# Heavy- and light-chain swaps at one face of an archaeal DUF424 family protein

## The target and its site

The target is a DUF424 family protein from Archaea, a family named as a domain of unknown function; the sequence used here may be one domain of a longer protein.

Target sequence: MQKEKFIAWLKQFSHPVGHTIAACDLPLLGRTLTLNSNGKEISVNAGFYGGKKVTKDELIFHLKRGDFLNLIGQEVVTTAEEIGAAHKESKVFLSSENDEEVPHVQVYKMKI

The binder is an antibody Fv, a VH and a VL domain, and the sequence that every later change descends from is this.

Starting sequence: VH: EVQLVESGGGLVKPGGSLKLSCAASGFTFSKYIMSWVRQTPEKRLEWVATIINDDSNKYYPDSVKGRFTISRDNAKNSLYLQMSSLRSEDTAMYYCARAEMTFGGMFLFDYWGQGTSVTVSS VL: EIVLTQSPALMAASPGEKVTITCSVSLSISTNGFFWYQQKSETSPKPWIYGTSNLVSGVPVRFSGSGSGTSYSLTISSMEAEDAATYYCQQFQSSPITFGGGTKLEIK

Co-folded model of the target and the binder:
């Protein structure tokens, strides 16, 4: 198992209907991305994603316990898909200024 | 185009009951958190109830807990509010509202219906 | 319960004036749990600003939001007639979800 390598920024929010886990890949914090579907600019704001750096194991711990997930980036989205916390079909794509494709997913873990 | 249309409001005596409905269209209803928010005659906005994606996760303020029940029928794209033991302070315009997760992990009421009026009077 | 107190309750502004509406929160909250709504007469509220400072799509750039902790504000850099409305602040950090009492903004 890889250890002590941080892969993501993570912040946790408690609110009236549960807990939200917001996480992004390390390089993405502070960047502005564009939602491919409508051109809306999305800031990967430190106030929303920039809580603490986490390892893959720590990320998995939080992804399993959160009620809602808000994830940006290949590392965090792939991890959520690997553990079954997100479905591949649920993600949307953002673009960087260099046309790099960045996955984004919002997950409601309650039964539909 | 997202649309929310409330119905079922009316005049009711204190202690009475009323069931409100909200018909949703233009989006995948079953994927969204839904809420009721009311506006009093004094124009104060008050949250009334929230239901996540099924009937097992429902939330209420203490002012209506035990008297109001939110429910949904995803097959009919419909949200409901069953109100009982109504009081004069329940007089309000009742809005159906959709909740959308923001990038900050909190929820925004992004679409509201036009409301249905409930008056509780002797 | 978190109480939001808006000030002023009523104000008027001429076209081109800078407008500032404040919302005081009874307990410190995170900026991502604070929201503004606009309501015009005889219509339902519309989302306006989320997470303290992020404009909802379609909101004119003359609007801005700021604040932290217990003190938040909505600013219009240059008042236009279409901005006449009632503005409500709202918190989504703690149960119950609560709204401010509203600020009615009129055009002179």
């Amino acid at each position: 198992m890889q250890k002590e390598k941080f892969i993501a920024w993570l912040k946790q929010f408690s609110h009236p209907v549960g807990h939200t886990i917001a996480a992004c890949d390390l390089p993405l914090l502070g960047r502005t991305l564009t939602l491919n579907s409508n051109g809306k600019e999305i800031s990967v704001n430190a106030g929303f994603y920039g809580g603490k750096k986490v390892t893959k194991d720590e990320l998995i711990f939080h992804l399993k316990r959160g009620d809602f997930l808000n994830l940006i980036g290949q590392e965090v989205v792939t991890t959520a898909e690997e553990i079954g916390a997100a479905h591949k079909e649920s993600k949307v794509f953002l673009s960087s200024e260099n046309d790099e494709e960045v996955p984004h997913v919002q997950v409601y873990k309650m039964k539909i | 185009e997202v649309q929310l249309v409330e119905s079922g409001g009316g005049l009711v005596k204190p202690g009475g009951s009323l069931k409100l409905s909200c018909a949703a269209s233009g989006f995948t209803f079953s994927k969204y958190i839904m809420s009721w928010v009311r506006q009093t005659p004094e124009k104060r906005l008050e949250w009334v109830a929230t239901i996540i994606n099924d009937d097992s996760n429902k939330y209420y303020p203490d002012s209506v807990k035990g008297r109001f029940t939110i429910s949904r029928d995803n097959a009919k794209n419909s949200l409901y509010l069953q109100m009982s033991s109504l009081r004069s302070e329940d007089t309000a315009m009742y809005y159906c509202a959709r909740a959308e997760m923001t990038f900050g992990g909190m929820f925004l009421f992004d679409y509201w219906g036009q409301g249905t009026s409930v008056t509780v009077s002797s | 319960e978190i109480v939001l107190t808006q000030s002023p309750a009523l104000m008027a502004a001429s076209p081109g004036e800078k407008v500032t509406i404040t919302c005081s929160v009874s307990l410190s909250i995170s900026t991502n749990g604070f929201f503004w709504y606009q309501q015009k007469s005889e219509t339902s509220p519309k989302p306006w600003i989320y997470g303290t400072s992020n404009l909802v799509s379609g909101v004119p750039v003359r609007f801005s939001g700021s604040g932290s902790g217990t003190s938040y504000s909505l600013t219009i850099s240059s008042m236009e007639a279409e901005d006449a409305a009632t503005y409500y602040c709202q918190q989504f950090q703690s149960s119950p979800i609560t709204f401010g009492g509203g600020t009615k903004l009129e055009i002179k």

The structures and the binding effects below are all computed, none is measured, and any of them could be wrong. Binder residues carry the prefix H: or L: and are numbered sequentially along each chain, not by an antibody scheme; residues without a prefix belong to the target.

The site is mostly greasy and aromatic. F13, H15 and V17 lie beside P16, F48 and Y49 sit on a short helix, and F68, H104 and Y108 come from strands. Charge sits at the edges, with D67 on one loop and K109 and K111 on another. In the starting model the third heavy-chain loop (CDR-H3) covers the centre, the second (CDR-H2) lies over V17 and M110, and the light chain leans on P16.

## The P16 and V17 loop

The first variant carries one swap, L:F92T, in the third light-chain loop. In the parent sequence the phenylalanine ring rests against H15, P16 and V17. Predicted binding is reduced, and the parent stays. The model gives no reliable placement for the variant, so its contacts can't be read; threonine is smaller and has no ring, which probably leaves this greasy corner poorly covered.

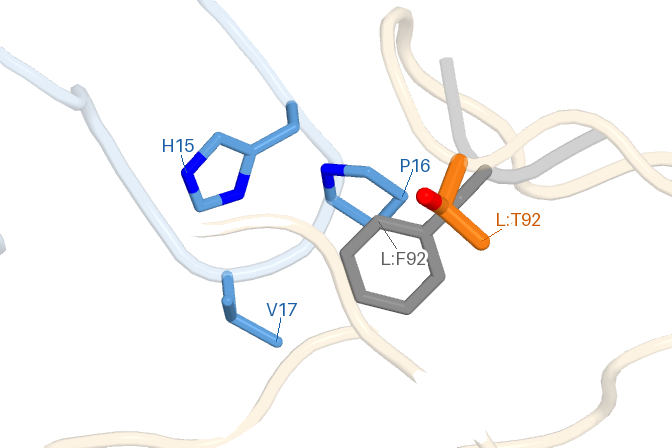
Close-up of L:F92T, with the old side chain in gray, the new one in orange and target residues H15, P16 and V17 in blue. Here and below, any dashes link polar atoms that lie close in one sampled model; the description keeps to bonds found in a majority of the models.

The next variant joins H:S30R + H:Y59F. S30 has no lasting contact with the target, while Y59 lies against V17. Predicted binding is unchanged, and the parent is kept. R30 finds no partner either, and F59 still covers V17, which suggests that the ring matters more here than the hydroxyl.

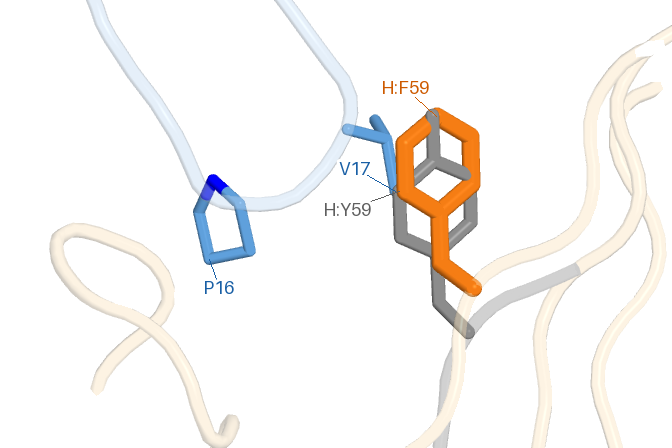
Close-up of H:Y59F beside target residues P16 and V17.

H:I52F + H:T102I comes next. I52 packs against V17 and M110, and T102 holds N70 through a backbone hydrogen bond. This variant is a poorer predicted binder, so the parent stands. Neither new side chain is placed with confidence. The larger ring at 52 may be crowded, but the pair doesn't show which swap does the harm.

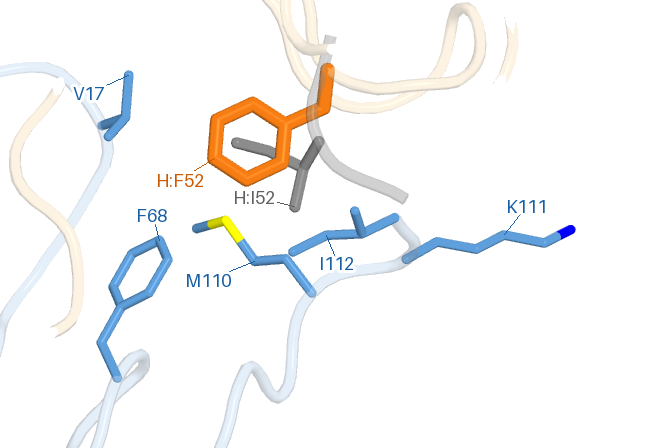
Close-up of H:I52F, with target residues V17, F68, M110, K111 and I112.

## The D67 edge and the base of CDR-H3

H:N57R + H:G104A follows. N57 makes no steady contact, and G104 only grazes F13 and F48. The result is a large predicted gain, and this variant becomes the parent sequence. R57 forms a salt bridge with D67 and its side chain hydrogen-bonds to the backbone of V17, while A104 touches no more than the glycine did. Nearby, N53 now reaches Y108, and D54 and S56 engage K111. Opposite charges meeting at D67 are the likeliest source of the gain, though the two swaps were not separated.

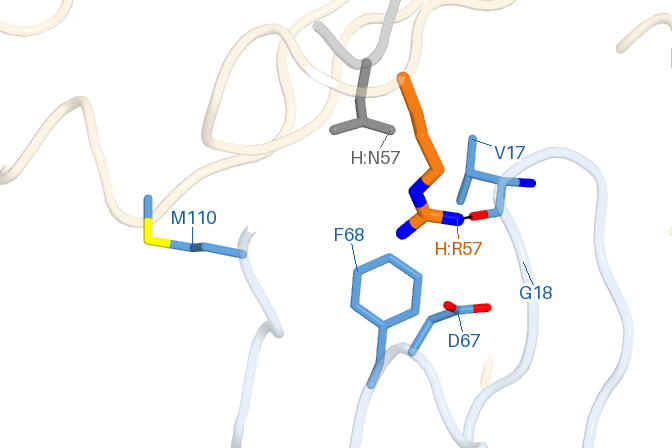
Close-up of H:N57R, with target residues V17, G18, D67, F68 and M110.

On this new parent, four swaps arrive together: H:Y59K + H:G105E + H:F107I + L:S94G. Y59 packs on V17 and hydrogen-bonds to its backbone, G105 bonds to T20 through its own backbone, F107 covers H15, V17, F68 and Y108, and S94 only brushes P16. Predicted binding is reduced, and the parent is unchanged. K59 keeps just a light touch on P16 and V17, E105 and I107 have no steady contact, and G94 behaves like the serine. R57 also loses its packing on D67. The loss of two aromatic rings may be the main cost, but no single swap can be blamed.

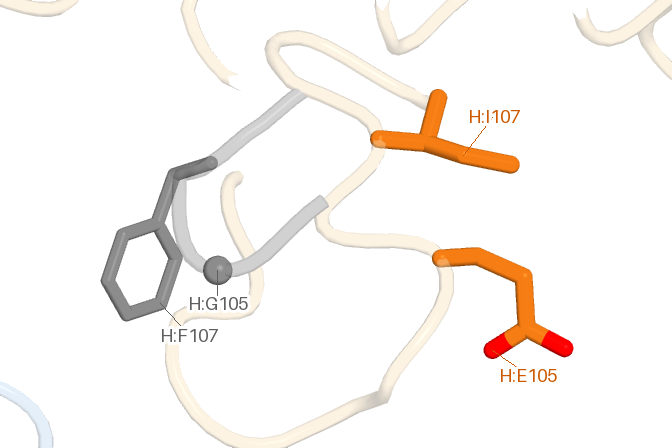
H:F107I and H:G105E, with the old binder laid onto the new pose and no target residue close enough to be drawn.

H:G105A is tried alone. The glycine's one contact is the backbone hydrogen bond to T20. Predicted binding is improved, and the alanine is carried forward. Yet A105 itself has no steady contact. The binder shifts on the target: I52 and R57 now reach Y108, while T50 leaves V17 and D54 and S56 let go of K111. These exchanges don't clearly explain the gain.

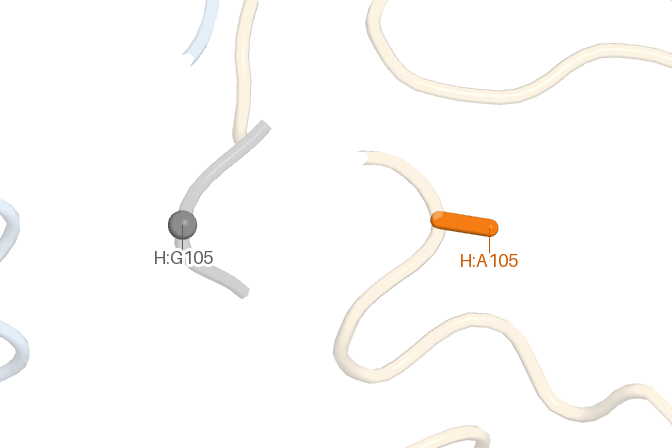
H:G105A, with the old binder laid onto the new pose and no target residue close enough to be drawn.

## The I42 and H104 patch

In the parent sequence F103 now packs on I42, I72, L94 and H104, and its backbone bonds to N70. The next variant makes the single swap H:F103I. It shows a large predicted loss and is dropped. The new side chain has no dependable placement. Isoleucine is smaller than phenylalanine, so on this loop it may fill the patch less well.

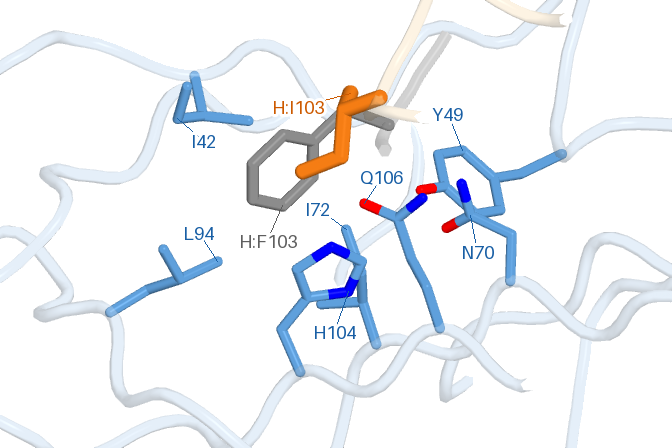
Close-up of H:F103I, with target residues I42, Y49, N70, I72, L94, H104 and Q106.

H:A99L + H:F103I puts the same isoleucine beside a larger neighbour; A99 has no steady contact of its own. Predicted binding is again much reduced, and the parent remains. L99 merely grazes V17. I103 keeps I42 but loses I72, L94 and H104, and its backbone bonds to Q106 instead of N70. The thinner greasy contact is a plausible reason.

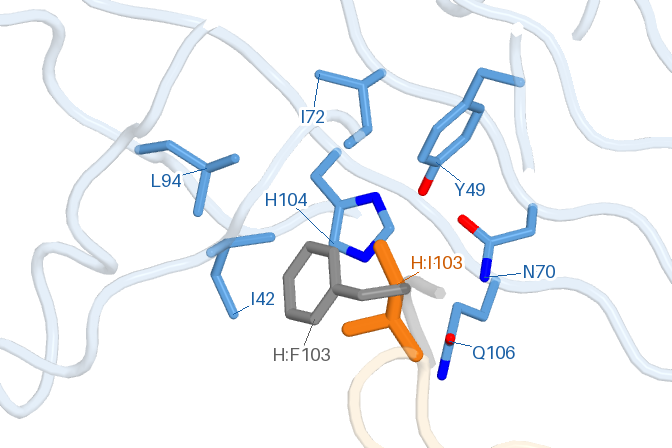
Close-up of H:F103I from the variant with H:A99L, with target residues I42, Y49, N70, I72, L94, H104 and Q106.

Another variant spans both chains: H:M106L + H:F107L + L:F92L + L:S95R. M106 packs on T20, F48, F68 and N70, F107 on H15 and V17, F92 on H15, P16 and V17, and S95 on P16. This is a far poorer predicted binder, and the parent holds. L106 moves to F13 and H15, L107 barely reaches H15 and V17, and L92 keeps only P16. R95 does gain a side-chain hydrogen bond to the backbone of P16. The loss of two rings around H15 and V17 may outweigh that bond, though four swaps are mixed here.

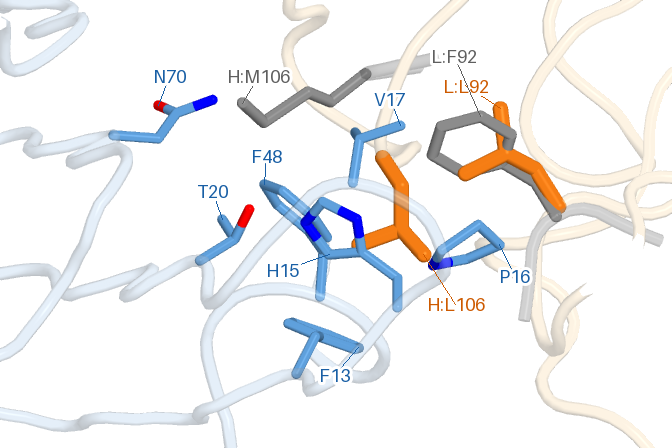
Close-up of H:M106L and L:F92L, with target residues F13, H15, P16, V17, T20, F48 and N70.

H:F103I + L:Q93D returns to position 103. Q93 only skims S14, H15 and P16. There is a large predicted loss, and the parent stays. The pose shifts, and I103 leaves the I42 patch for F68, N70, Q106 and Y108, while D93 touches S14 alone, and lightly. R57 also loses Y108. The pair doesn't divide the blame.

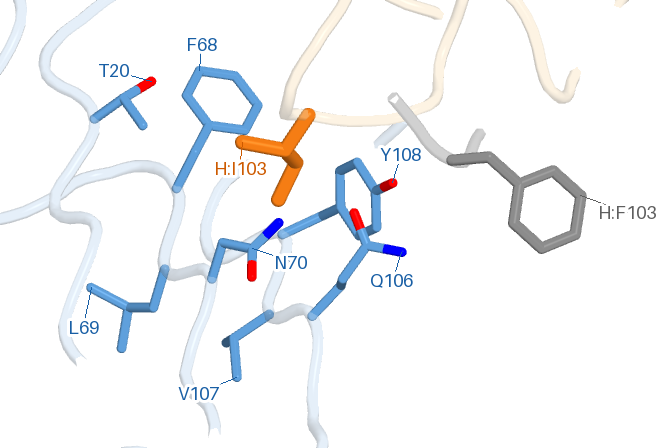
H:F103I from the variant with L:Q93D, with the old binder laid onto the new pose and target residues T20, F68, L69, N70, Q106, V107 and Y108.

H:F103I + H:A104G + L:F92L + L:Q93D goes further. A104 packs on N45 and F48 in the parent; the other three positions are as described above. Predicted binding falls sharply, and nothing is carried forward. I103 holds I42 and H104, and G104 makes backbone hydrogen bonds to N45 and Y49. L92, however, touches only P16. Less cover over H15 and V17 is a likely part of the loss.

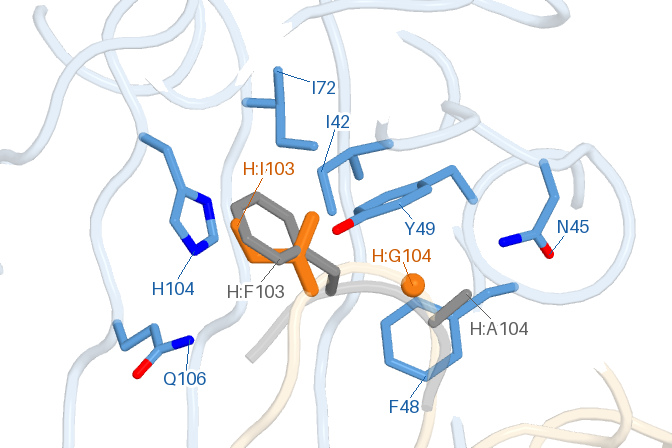
Close-up of H:F103I and H:A104G, with target residues I42, N45, F48, Y49, I72, H104 and Q106.

Next is H:I52S + H:F103I + H:M106L + L:N32A. I52 packs on Y108, and N32 packs on F13 and F48 with a side-chain bond to the backbone of G47. Predicted binding is level with the parent, which is retained. S52 has no steady contact, I103 sits on L35, I42 and H104, L106 on F13, T20 and F48, and A32 on F48. R57 trades Y108 for a salt bridge with D67. Gains and losses may cancel here, but the contacts can't show how.

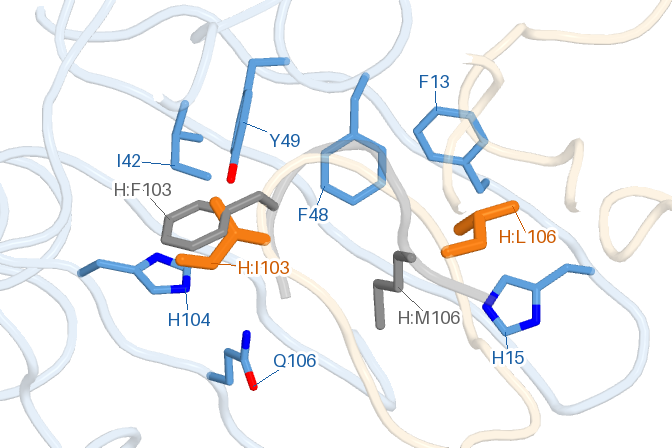
Close-up of H:F103I and H:M106L, with target residues F13, H15, I42, F48, Y49, H104 and Q106.

## The light chain at H15 and P16

H:Y59K + L:S94G + L:S95A + L:I97L works around P16. Y59 packs on V17, S95 and I97 pack on P16, and S94 brushes it. The variant is a much poorer predicted binder, and the parent is kept. None of the four new side chains is placed reliably. Lysine for a tyrosine ring is the largest chemical change, but the set doesn't isolate it.

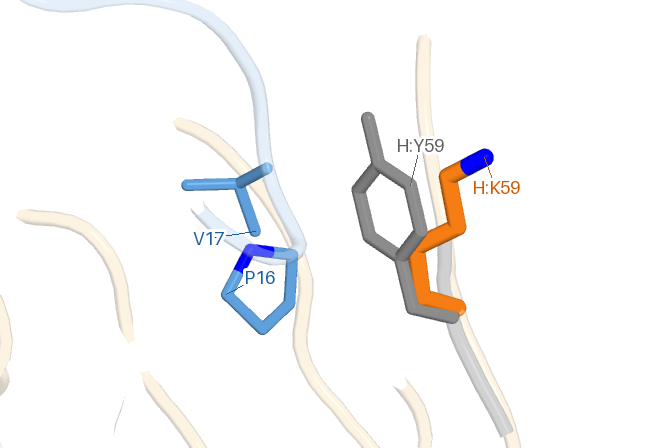
H:Y59K laid onto the earlier design's pose, with target residues P16 and V17.

L:S30T + L:F92L is smaller. Position 30 has no steady contact, and F92 covers H15, P16 and V17. A large predicted loss follows, and the parent stands. T30 is as idle as the serine, while L92 keeps only H15. The missing ring at 92 is therefore the likelier cause, and R57 also drops Y108.

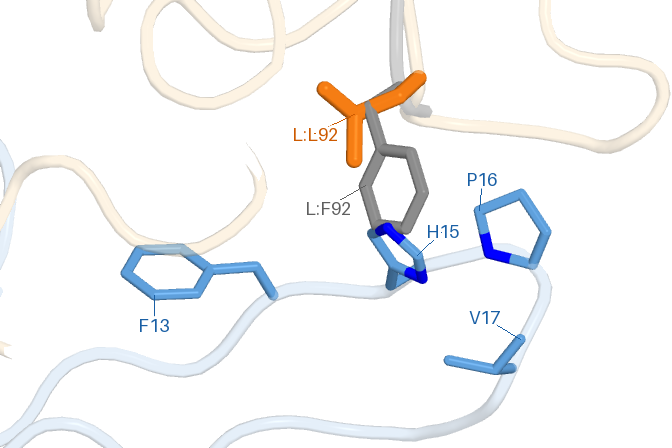
Close-up of L:F92L, with target residues F13, H15, P16 and V17.

## The tip of CDR-H3

H:F103I + H:A104G + L:N32A + L:G33S combines the two heavy-chain swaps seen before with two in the first light-chain loop, where G33 has no steady contact. Predicted binding is improved, and this variant becomes the parent sequence. I103 packs on L35, I42 and H104, G104 bonds through its backbone to N45 and Y49, and A32 stays on F13 and F48. S33 remains without contact. Isoleucine may suit the patch when glycine follows it, but the four swaps share the result.

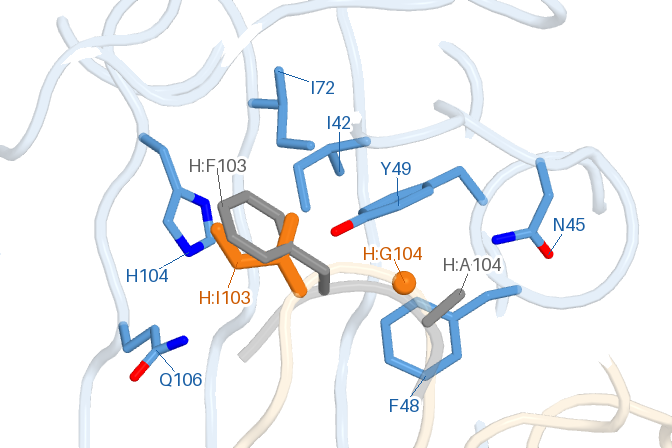
Close-up of H:F103I and H:A104G, with target residues I42, N45, F48, Y49, I72, H104 and Q106.

From there, H:I103N + L:S95L is tested, with I103 on its greasy patch and S95 on P16. The predicted loss is large, and the parent is unchanged. N103 only grazes F48 and N70, whereas L95 still packs on P16. A polar side chain probably suits L35 and I42 badly.

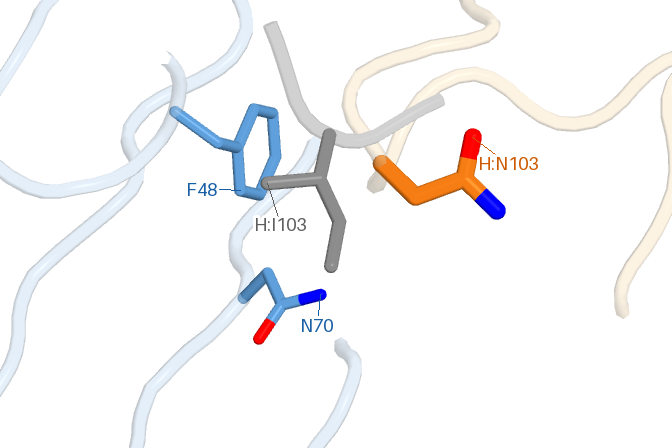
H:I103N, with the old binder laid onto the new pose and target residues F48 and N70.

H:T102N + H:G104Y changes both neighbours of I103. T102 and G104 each hold the target through backbone hydrogen bonds, to N70 and to N45 and Y49. Predicted binding is much reduced, so the parent remains. N102 barely touches Q106 and Y108. Y104 gains plenty, packing on I42, F48, Y49, N70 and H104 with side-chain bonds to Y49 and H104, but I103 moves to F68 and N70. The bulky tyrosine seems to take the isoleucine's place.

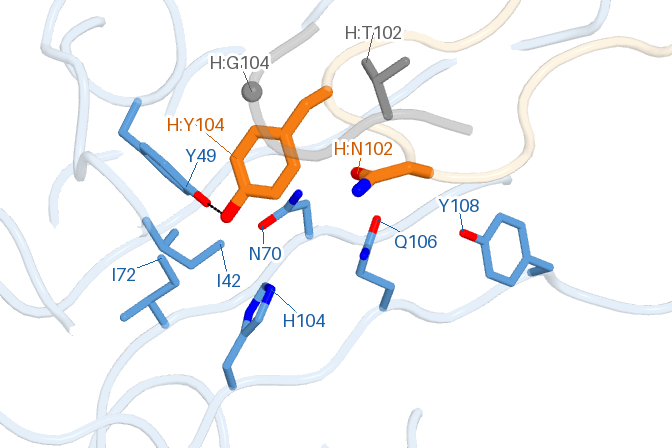
H:G104Y and H:T102N, with the old binder laid onto the new pose and target residues I42, Y49, N70, I72, H104, Q106 and Y108.

## The assembled interface

The best design overall is the H:F103I + H:A104G + L:N32A + L:G33S variant. Relative to the starting sequence it carries H:N57R, H:F103I, H:G105A, L:N32A and L:G33S, with H:G104 back to glycine, and it is a far better predicted binder.

Final sequence: VH: EVQLVESGGGLVKPGGSLKLSCAASGFTFSKYIMSWVRQTPEKRLEWVATIINDDSRKYYPDSVKGRFTISRDNAKNSLYLQMSSLRSEDTAMYYCARAEMTIGAMFLFDYWGQGTSVTVSS VL: EIVLTQSPALMAASPGEKVTITCSVSLSISTASFFWYQQKSETSPKPWIYGTSNLVSGVPVRFSGSGSGTSYSLTISSMEAEDAATYYCQQFQSSPITFGGGTKLEIK

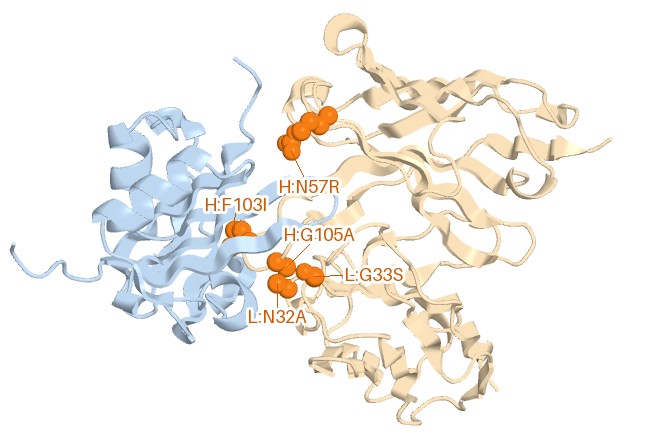
The whole final complex, with the target in pale blue, the binder in pale orange and the side chains that differ from the start as orange spheres.

## What this target wants from a binder

The predictions favor a positive side chain at H:57, where arginine can pair with D67. They favor aromatic rings at L:92, H:59 and H:107 around H15, P16 and V17. The case is strongest at L:92, where threonine alone loses and leucine appears only in losing sets; at H:59 phenylalanine passes, while lysine, like the replacements at H:107, was tried only in company.

At H:103 the patch around I42 and H104 calls for a greasy side chain, and whether isoleucine serves depends on its companions. H:104 is best kept small, since glycine and alanine both appear in good designs and tyrosine in a losing pair. Alanine at H:105 helps on its own, for reasons the contacts leave open. Polar or bulky newcomers in the middle of CDR-H3, and smaller side chains in place of the rings over V17, are what to avoid.